An exposed isoleucine, an oily spot among threonines, alanines, glycines and a few lysines, is the most distinctive residue of this site on the target, an ice-binding protein.

Target sequence: MLSHSVLSLGSLLLALNFHGADSATTPLVDENPRPVVLLGTAGDFAILTKTGVTTTGVTDVTGDMGTSPIAAAALTGFSLTIDSTNTFSLSTHVTGKLFAASYTSPTPSKMTTAISDLVTACKDAAGRVNPDVLDLGAGTIDGLTLAPGLYKWGSSVDFTKLTFKGKDLAQGADPVWILQVTGDLIVGAGAIVTLTNGALAKNIFWQVAGSTTLHTTAAMKGIILCAKSIVFQTGSSLNGKALAQTAVTLDATTIKDVKDATIVKV

Starting nanobody: QWQLVESGGGLVQAGGSLRLSCTASGFTITTFDMGWYRQTAGNEREWVAFINRNGRALYADSVKGRFTISRDNAKNTVYLQMNSLKPEDTAVYYCAAFDRAKFEFSWGQGTPVTVSS

Backbone model:
């Protein structure tokens, strides 16, 4: 019978499929992330400072570090071995190169540019306007889960547990966090940072107008753009960058740099 | 599959002692930093003690002089000796292993400790 020749059901289904269901079945993801903070040549460094880097204990850094305009004598506790070119040093504490303004050309101008780019990155991050969140937790953010966006605190910020949870964005873009701290950043003893749902340490930017302290055994993630010093207490760790406009102090610290072609635009 | 299993929790009078154990399976603790955390209802986990892969131990101020962390890599086990226990030490105690290469923590299921006054 012709009723069982619904083999042309495709014709009737095609008619039903014109009911606009296809045009509305999958909403497009069209939200864009906040723009990353462009680090320029500062992004080549796991640790970058103006007034030195000091270590005690068994420290392990994976990545390059540098200091300028202070001389290499301010790279303290690394037992430096200068390369035969005199342009960088090595250390058993570092998988990477150590640069200082006192080394041979082209290192002085490389370091001047890297420090200038750090200052520019700090100004960019501090100058982002219209925060999505203001004064979250009155600066105490223990146990919170942060969605991507721009955060501003008029105070210091402290935590011992923090989660960054990403989201789907336009064109599959990676989520970005920009965290503006007017005071100090205090990462408490034993602190844990968790990244979920597409969150990446390379896309978390801590802009700190004060100083940063990672207390004993704190395990931190992200890029720290600090106007003052960054202090790593005993056994603390960072997956990210410690970029300070004064000094960095390490004590039995583990640092692993984060590198990505989208971040490293020099 | 990686597991951490805590044991040795229970009820104890104030001033008493307990020894917690944490045994790993599916991985060896030799290259891991190990720690103990504790949690009371409605609060975040609090760091208690840490021992790096070389045996250096660190303690929270609240337990310094009363608690001792140790590791036995041959038994794949970490211990927390808890002496001079106080009611404030009442919590669920969690063992943690920190992977320095991945920057990730692995957690046990916890062992409850109750210190009666």
């Amino acid at each position: 019978m012709l009723s069982h020749s619904v083999l042309s059901l495709g014709s009737l289904l095609l008619a039903l499929n014109f009911h606009g269901a296809d045009s509305a079945t999958t909403p497009l993801v069209d939200e864009n992330p906040r723009p990353v903070v462009l680090l320029g040549t500062a992004g080549d460094f796991a640790i970058l400072t103006k007034t030195g880097v000091t270590t005690t204990g068994v420290t392990d850094v994976t990545g390059d570090m540098g200091t300028s305009p202070i001389a290499a004598a301010a790279l303290t506790g690394f037992s430096l071995t200068i390369d035969s070119t005199n342009t960088f040093s090595l250390s058993t504490h570092v998988t990477g190169k150590l640069f200082a303004a006192s080394y041979t050309s082209p290192t002085p101008s490389k370091m001047t540019t890297a420090i200038s780019d750090l200052v520019t990155a700090c100004k960019d991050a501090a100058g982002r306007v219209n925060p999505d969140v203001l004064d979250l937790g009155a600066g105490t953010i223990d146990g919170l889960t942060l969605a991507p966006g721009l955060y501003k605190w008029g105070s210091s910020v402290d935590f011992t547990k923090l989660t960054f949870k990403g989201k789907d964005l336009a064109q599959g873009a990676d989520p970005v966090w920009i965290l503006q701290v007017t005071g100090d950043l205090i990462v408490g003893a034993g602190a844990i940072v968790t990244l979920t749902n597409g969150a990446l340490a390379k896309n978390i930017f801590w802009q700190v107008a004060g100083s940063t302290t990672l207390h004993t055994t704190a395990a931190m993630k992200g890029i720290i753009l600090c106007a003052k010093s960054i202090v790593f207490q005993t056994g603390s760790s960072l997956n990210g960058k410690a970029l300070a406009q004064t000094a960095v102090t390490l004590d039995a610290t583990t640092i692993k740099d984060v590198k990505d072609a989208t971040i490293v635009k020099v | 599959q990686w597991q951490l299993v805590e044991s040795g929790g229970g009820l104890v009078q104030a001033g008493g002692s307990l020894r917690l154990s944490c045994t790993a399976s599916g991985f060896t603790i030799t290259t891991f930093d190990m720690g103990w955390y504790r949690q009371t209802a409605g609060n975040e986990r609090e760091w208690v003690a840490f021992i790096n892969r070389n045996g250096r131990a660190l303690y929270a101020d609240s337990v310094k002089g009363r608690f001792t962390i140790s590791r036995d890599n041959a038994k794949n086990t970490v211990y927390l000796q808890m002496n001079s226990l106080k009611p404030e030490d009442t919590a669920v105690y969690y063992c943690a292993a920190f992977d320095r290469a991945k920057f990730e923590f692995s957690w046990g299921q916890g062992t409850p400790v109750t210190v009666s006054s």

All structures and effects here come from computation, not experiment. Numbering is sequential along each chain, with no antibody scheme applied.

That isoleucine is the target's Ile192, which the starting binder covers with Tyr37, Phe105 and Trp107. In the binder's framework, Trp47 lies across target Ala189, Gly190, Thr216 and Thr217, and Glu44 forms a salt bridge with target Lys161.

The first swap is F103V in CDR3. Phe103 rests against target Ser237, Leu238, Asn239 and Lys256, and its backbone hydrogen-bonds to target Lys221. In terms of predicted binding, F103V is a step backward from the starting design. The variant cannot be placed reliably, perhaps because a short, branched valine cannot span what the ring covers.

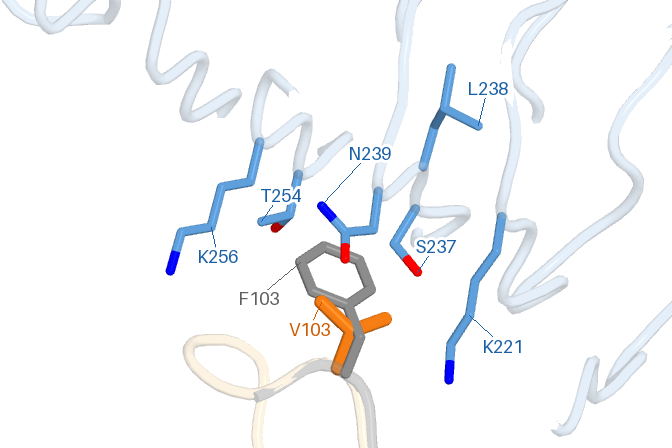
F103V laid onto the earlier pose, with the old side chain gray, the new one orange, and target Lys221, Ser237, Leu238, Asn239 and Lys256 blue. Each close-up shows one of several predicted models, with close polar atoms joined by dashes; the discussion ignores those that don't recur across predictions.

F50Q replaces a CDR2 ring that sits against target Thr217. The expected effect on affinity is detrimental. No dependable binding mode emerges, but flexible, polar glutamine is plausibly a poorer partner for threonine's methyl group.

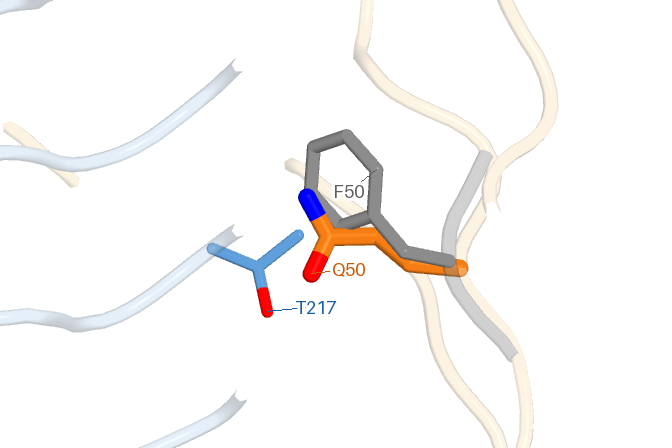
F50Q laid onto the earlier pose, beside target Thr217.

F105A changes the CDR3 residue touching target Ile192 and Ala219. With it introduced, modelled affinity falls. The variant's placement is uncertain, though a lone methyl probably leaves this nonpolar patch partly uncovered.

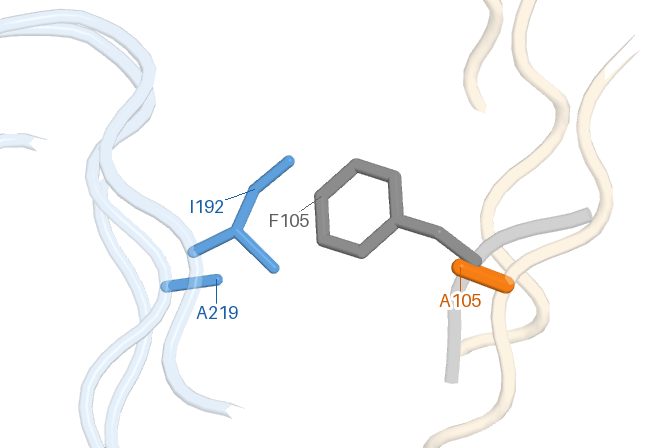
F105A superimposed on the earlier pose, with target Ile192 and Ala219.

R100L swaps the CDR3 arginine that leans on and hydrogen-bonds to target Thr254. The computed verdict is a loss. There is no trustworthy complex to inspect, but leucine's side chain cannot hydrogen-bond, which may be the cost.

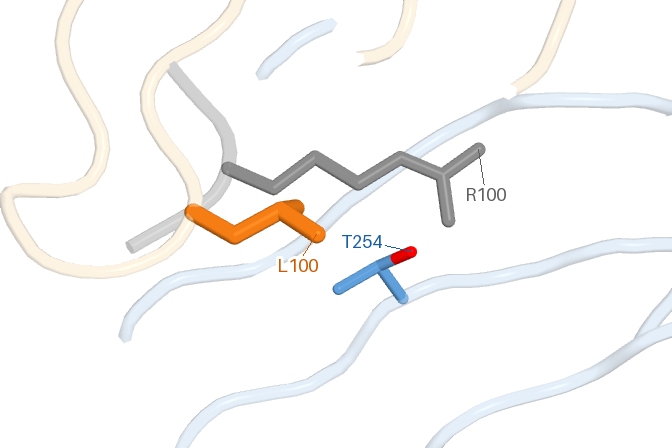
R100L beside target Thr254.

F98N alters the CDR3 ring lying on target Ala219. Here's what it does to this binder: it lowers predicted affinity, so the starting design stays in place. Its geometry is unresolved, but a small amide likely suits alanine's methyl less well than a ring does.

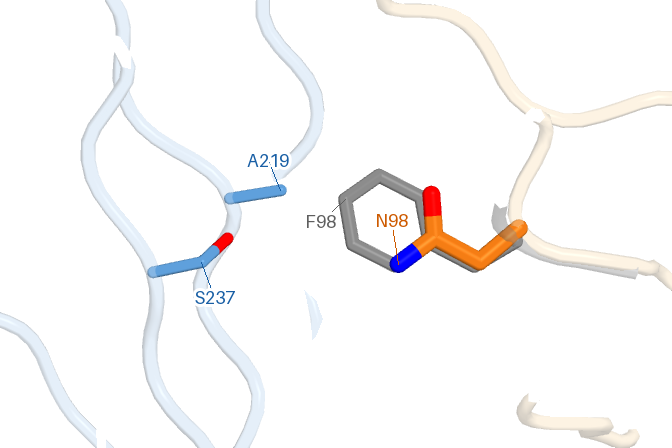
F98N laid onto the earlier pose, near target Ala219 and Ser237.

R56S shortens a CDR2 arginine that only grazes target Thr234, Asp251 and Ala252. For predicted binding, this is an improvement, and the variant becomes the best design so far. Ser56 makes no lasting target contact. Removing a long, mobile side chain that contributes little may let the loop settle more easily.

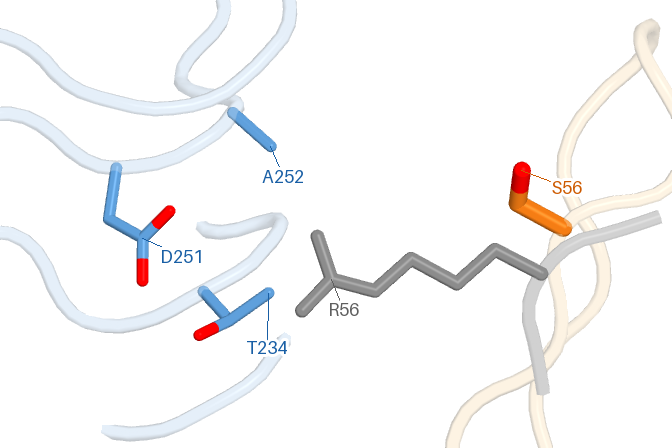
R56S with target Thr234, Asp251 and Ala252.

With Ser56 carried forward, R100M replaces an arginine that now forms a salt bridge with target Asp60 as well as its bond to Thr254. The expected effect on affinity is strongly detrimental, and no reliable pose is found. Methionine and leucine both lack arginine's charge and hydrogen-bond donors, which suggests that nonpolar bulk is not enough here.

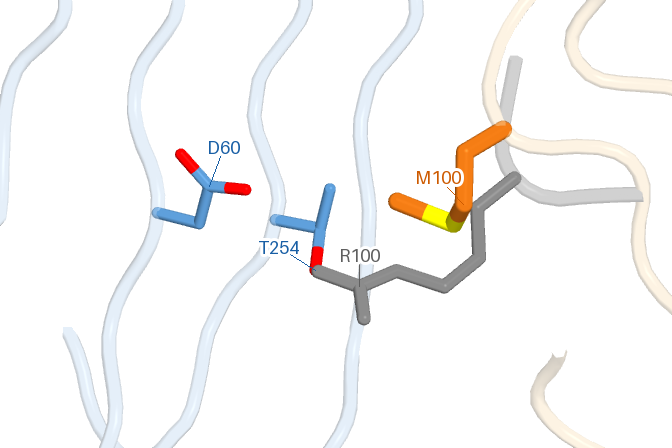
R100M with target Asp60 and Thr254.

F103V comes up again on the Ser56 background, where Phe103 still meets target Lys221, Ser237, Leu238, Asn239 and Lys256. With valine introduced, modelled affinity falls sharply against the best design so far. Placement is again uncertain, and lost ring packing remains the likely reason.

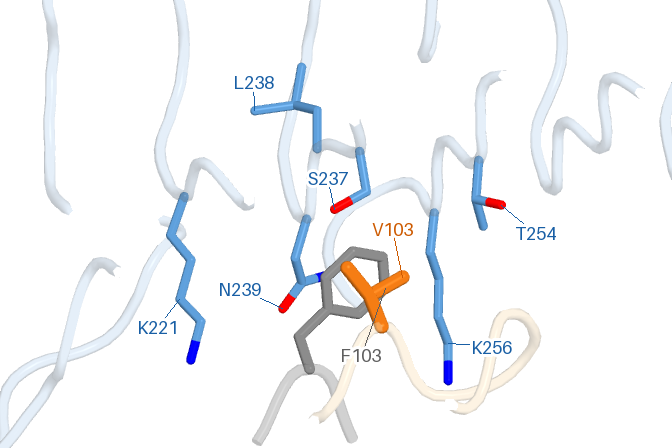
F103V among target Lys221, Ser237, Leu238, Asn239 and Lys256.

F103Y adds a hydroxyl to that same ring, which lies between target Ser237, Leu238, Asn239 and Lys256. The computed verdict is a large loss, with no convincing bound arrangement. The hydroxyl may not fit, or may be buried without a partner. Either way, being aromatic does not appear sufficient.

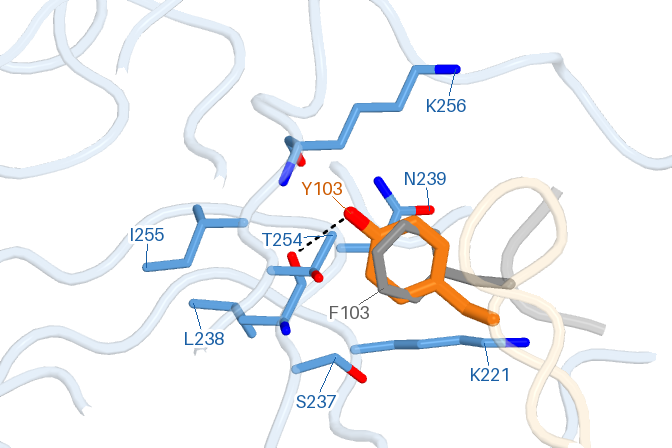
F103Y among target Lys221, Ser237, Leu238, Asn239, Ile255 and Lys256.

N54D puts a negative charge on a CDR2 position with no persistent target contact. Here's what that does: it raises predicted affinity, and Asp54 is kept. The aspartate has no persistent contact either, and the binder's Arg100 loses its hydrogen bond to target Thr254. The contacts do not explain this gain.

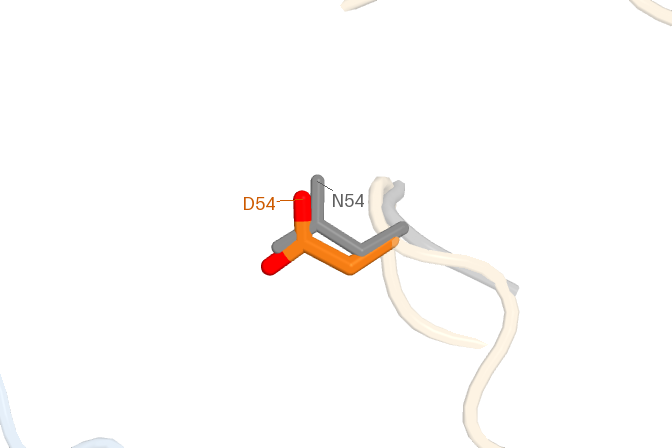
N54D, with no target residue close enough to draw.

K102T changes a CDR3 lysine that does not consistently reach the target. In terms of modelled binding, it improves on the best design so far and joins Ser56 and Asp54. Thr102 brushes target Asn239, while the binder's Glu104 gains a salt bridge with target Lys221. Removing a nearby positive charge may free the glutamate for that pairing.

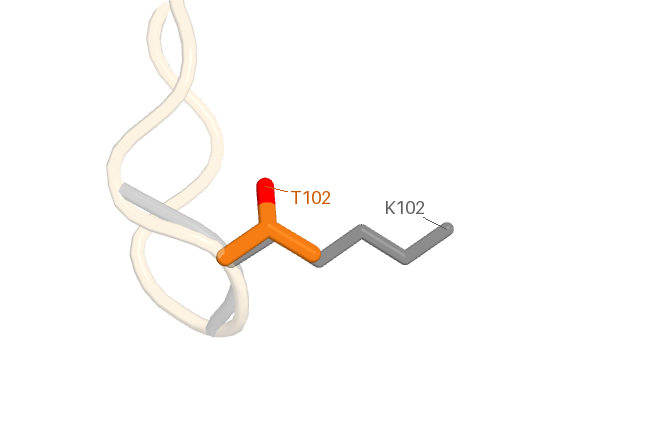
K102T, with no target residue near enough to show.

L58R replaces the CDR2 leucine nestled against target Thr216, Thr217 and Thr234. The expected effect on affinity is strongly detrimental, so leucine stays. Arg58 still touches those threonines and adds target Gly235, and the binder's Arg100 regains its bond to target Thr254, so the contacts alone do not explain the drop. One possibility is the cost of stripping water from a charge that finds no acidic partner.

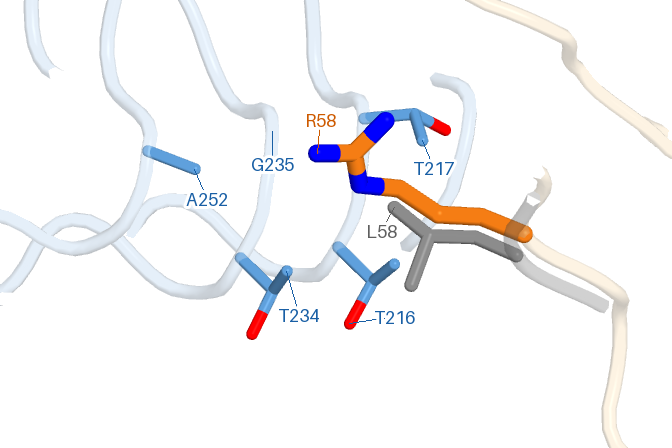
L58R with target Thr216, Thr217, Thr234, Gly235 and Ala252.

N52I swaps a CDR2 asparagine that has no stable hold on the target. With isoleucine introduced, predicted affinity rises, making this the best design so far. Ile52 lightly touches target Gly235 and Ala252. Elsewhere, binder Tyr37 now packs against target Gly190, binder Arg53 forms a salt bridge with target Asp60, and binder Arg100 recovers its bond to target Thr254. The benefit may come mostly from better seating of the surrounding residues.

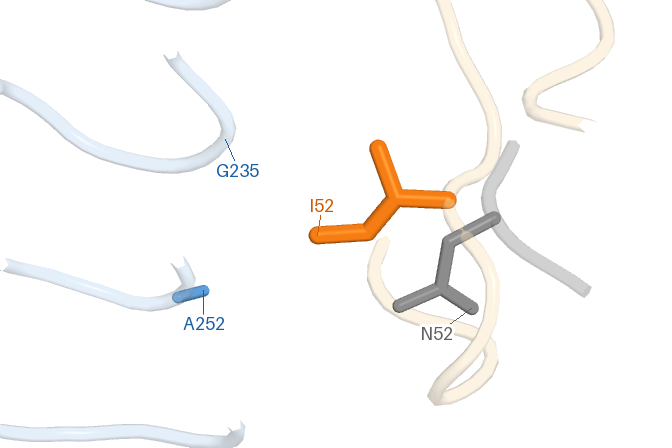
N52I near target Gly235 and Ala252.

F98G removes the CDR3 side chain covering target Ala219. The computed verdict is a large loss, and the swap is dropped. The variant has no well-defined pose. Like asparagine, glycine presumably gives up the ring's packing, and it may also loosen the loop.

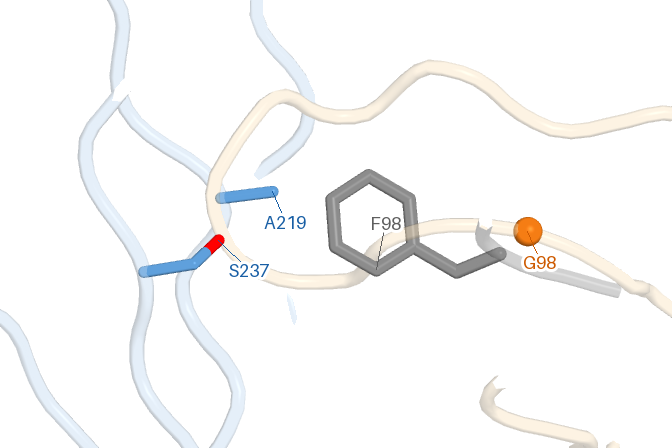
F98G laid onto the earlier pose, near target Ala219 and Ser237.

The best design overall combines R56S, N54D, K102T and N52I. It is predicted to bind far better than the start, with a confidently modelled interface in which its Asp54 now rests against target Val58.

Final sequence: QWQLVESGGGLVQAGGSLRLSCTASGFTITTFDMGWYRQTAGNEREWVAFIIRDGSALYADSVKGRFTISRDNAKNTVYLQMNSLKPEDTAVYYCAAFDRATFEFSWGQGTPVTVSS

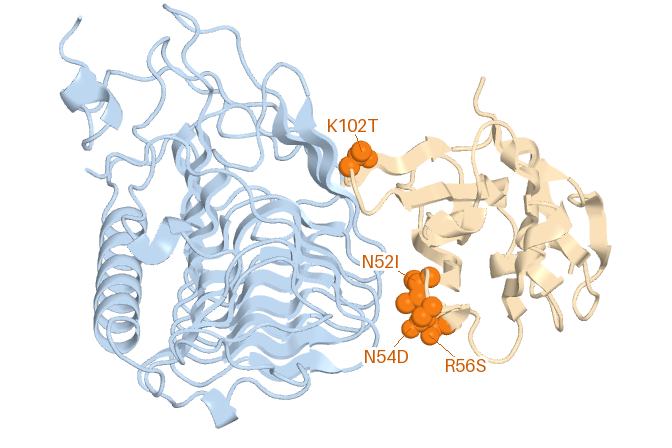
The whole final complex, with the target pale blue, the binder pale orange, and side chains that differ from the start as orange spheres.

For this target, the predictions favor a nonpolar core: binder Phe98 and Phe105 over target Ala219 and Ile192, binder Phe50 and Leu58 on the threonine patch, and binder Phe103 against target Ser237 to Asn239 and Lys256. Framework Tyr37, Glu44, Trp47 and Trp107 complete the modelled surface, though no variant tests them. Around that core, the predictions favor arginine at binder position 100 for target Thr254, and the best design pairs its Arg53 and Glu104 with target Asp60 and Lys221. At the binder's rim, they prefer Ile52, Asp54 and the small, neutral Ser56 and Thr102. They argue against shrinking the phenylalanines or making them polar, adding even a hydroxyl at 103, putting leucine or methionine at 100, and pressing an arginine onto the threonines from position 58.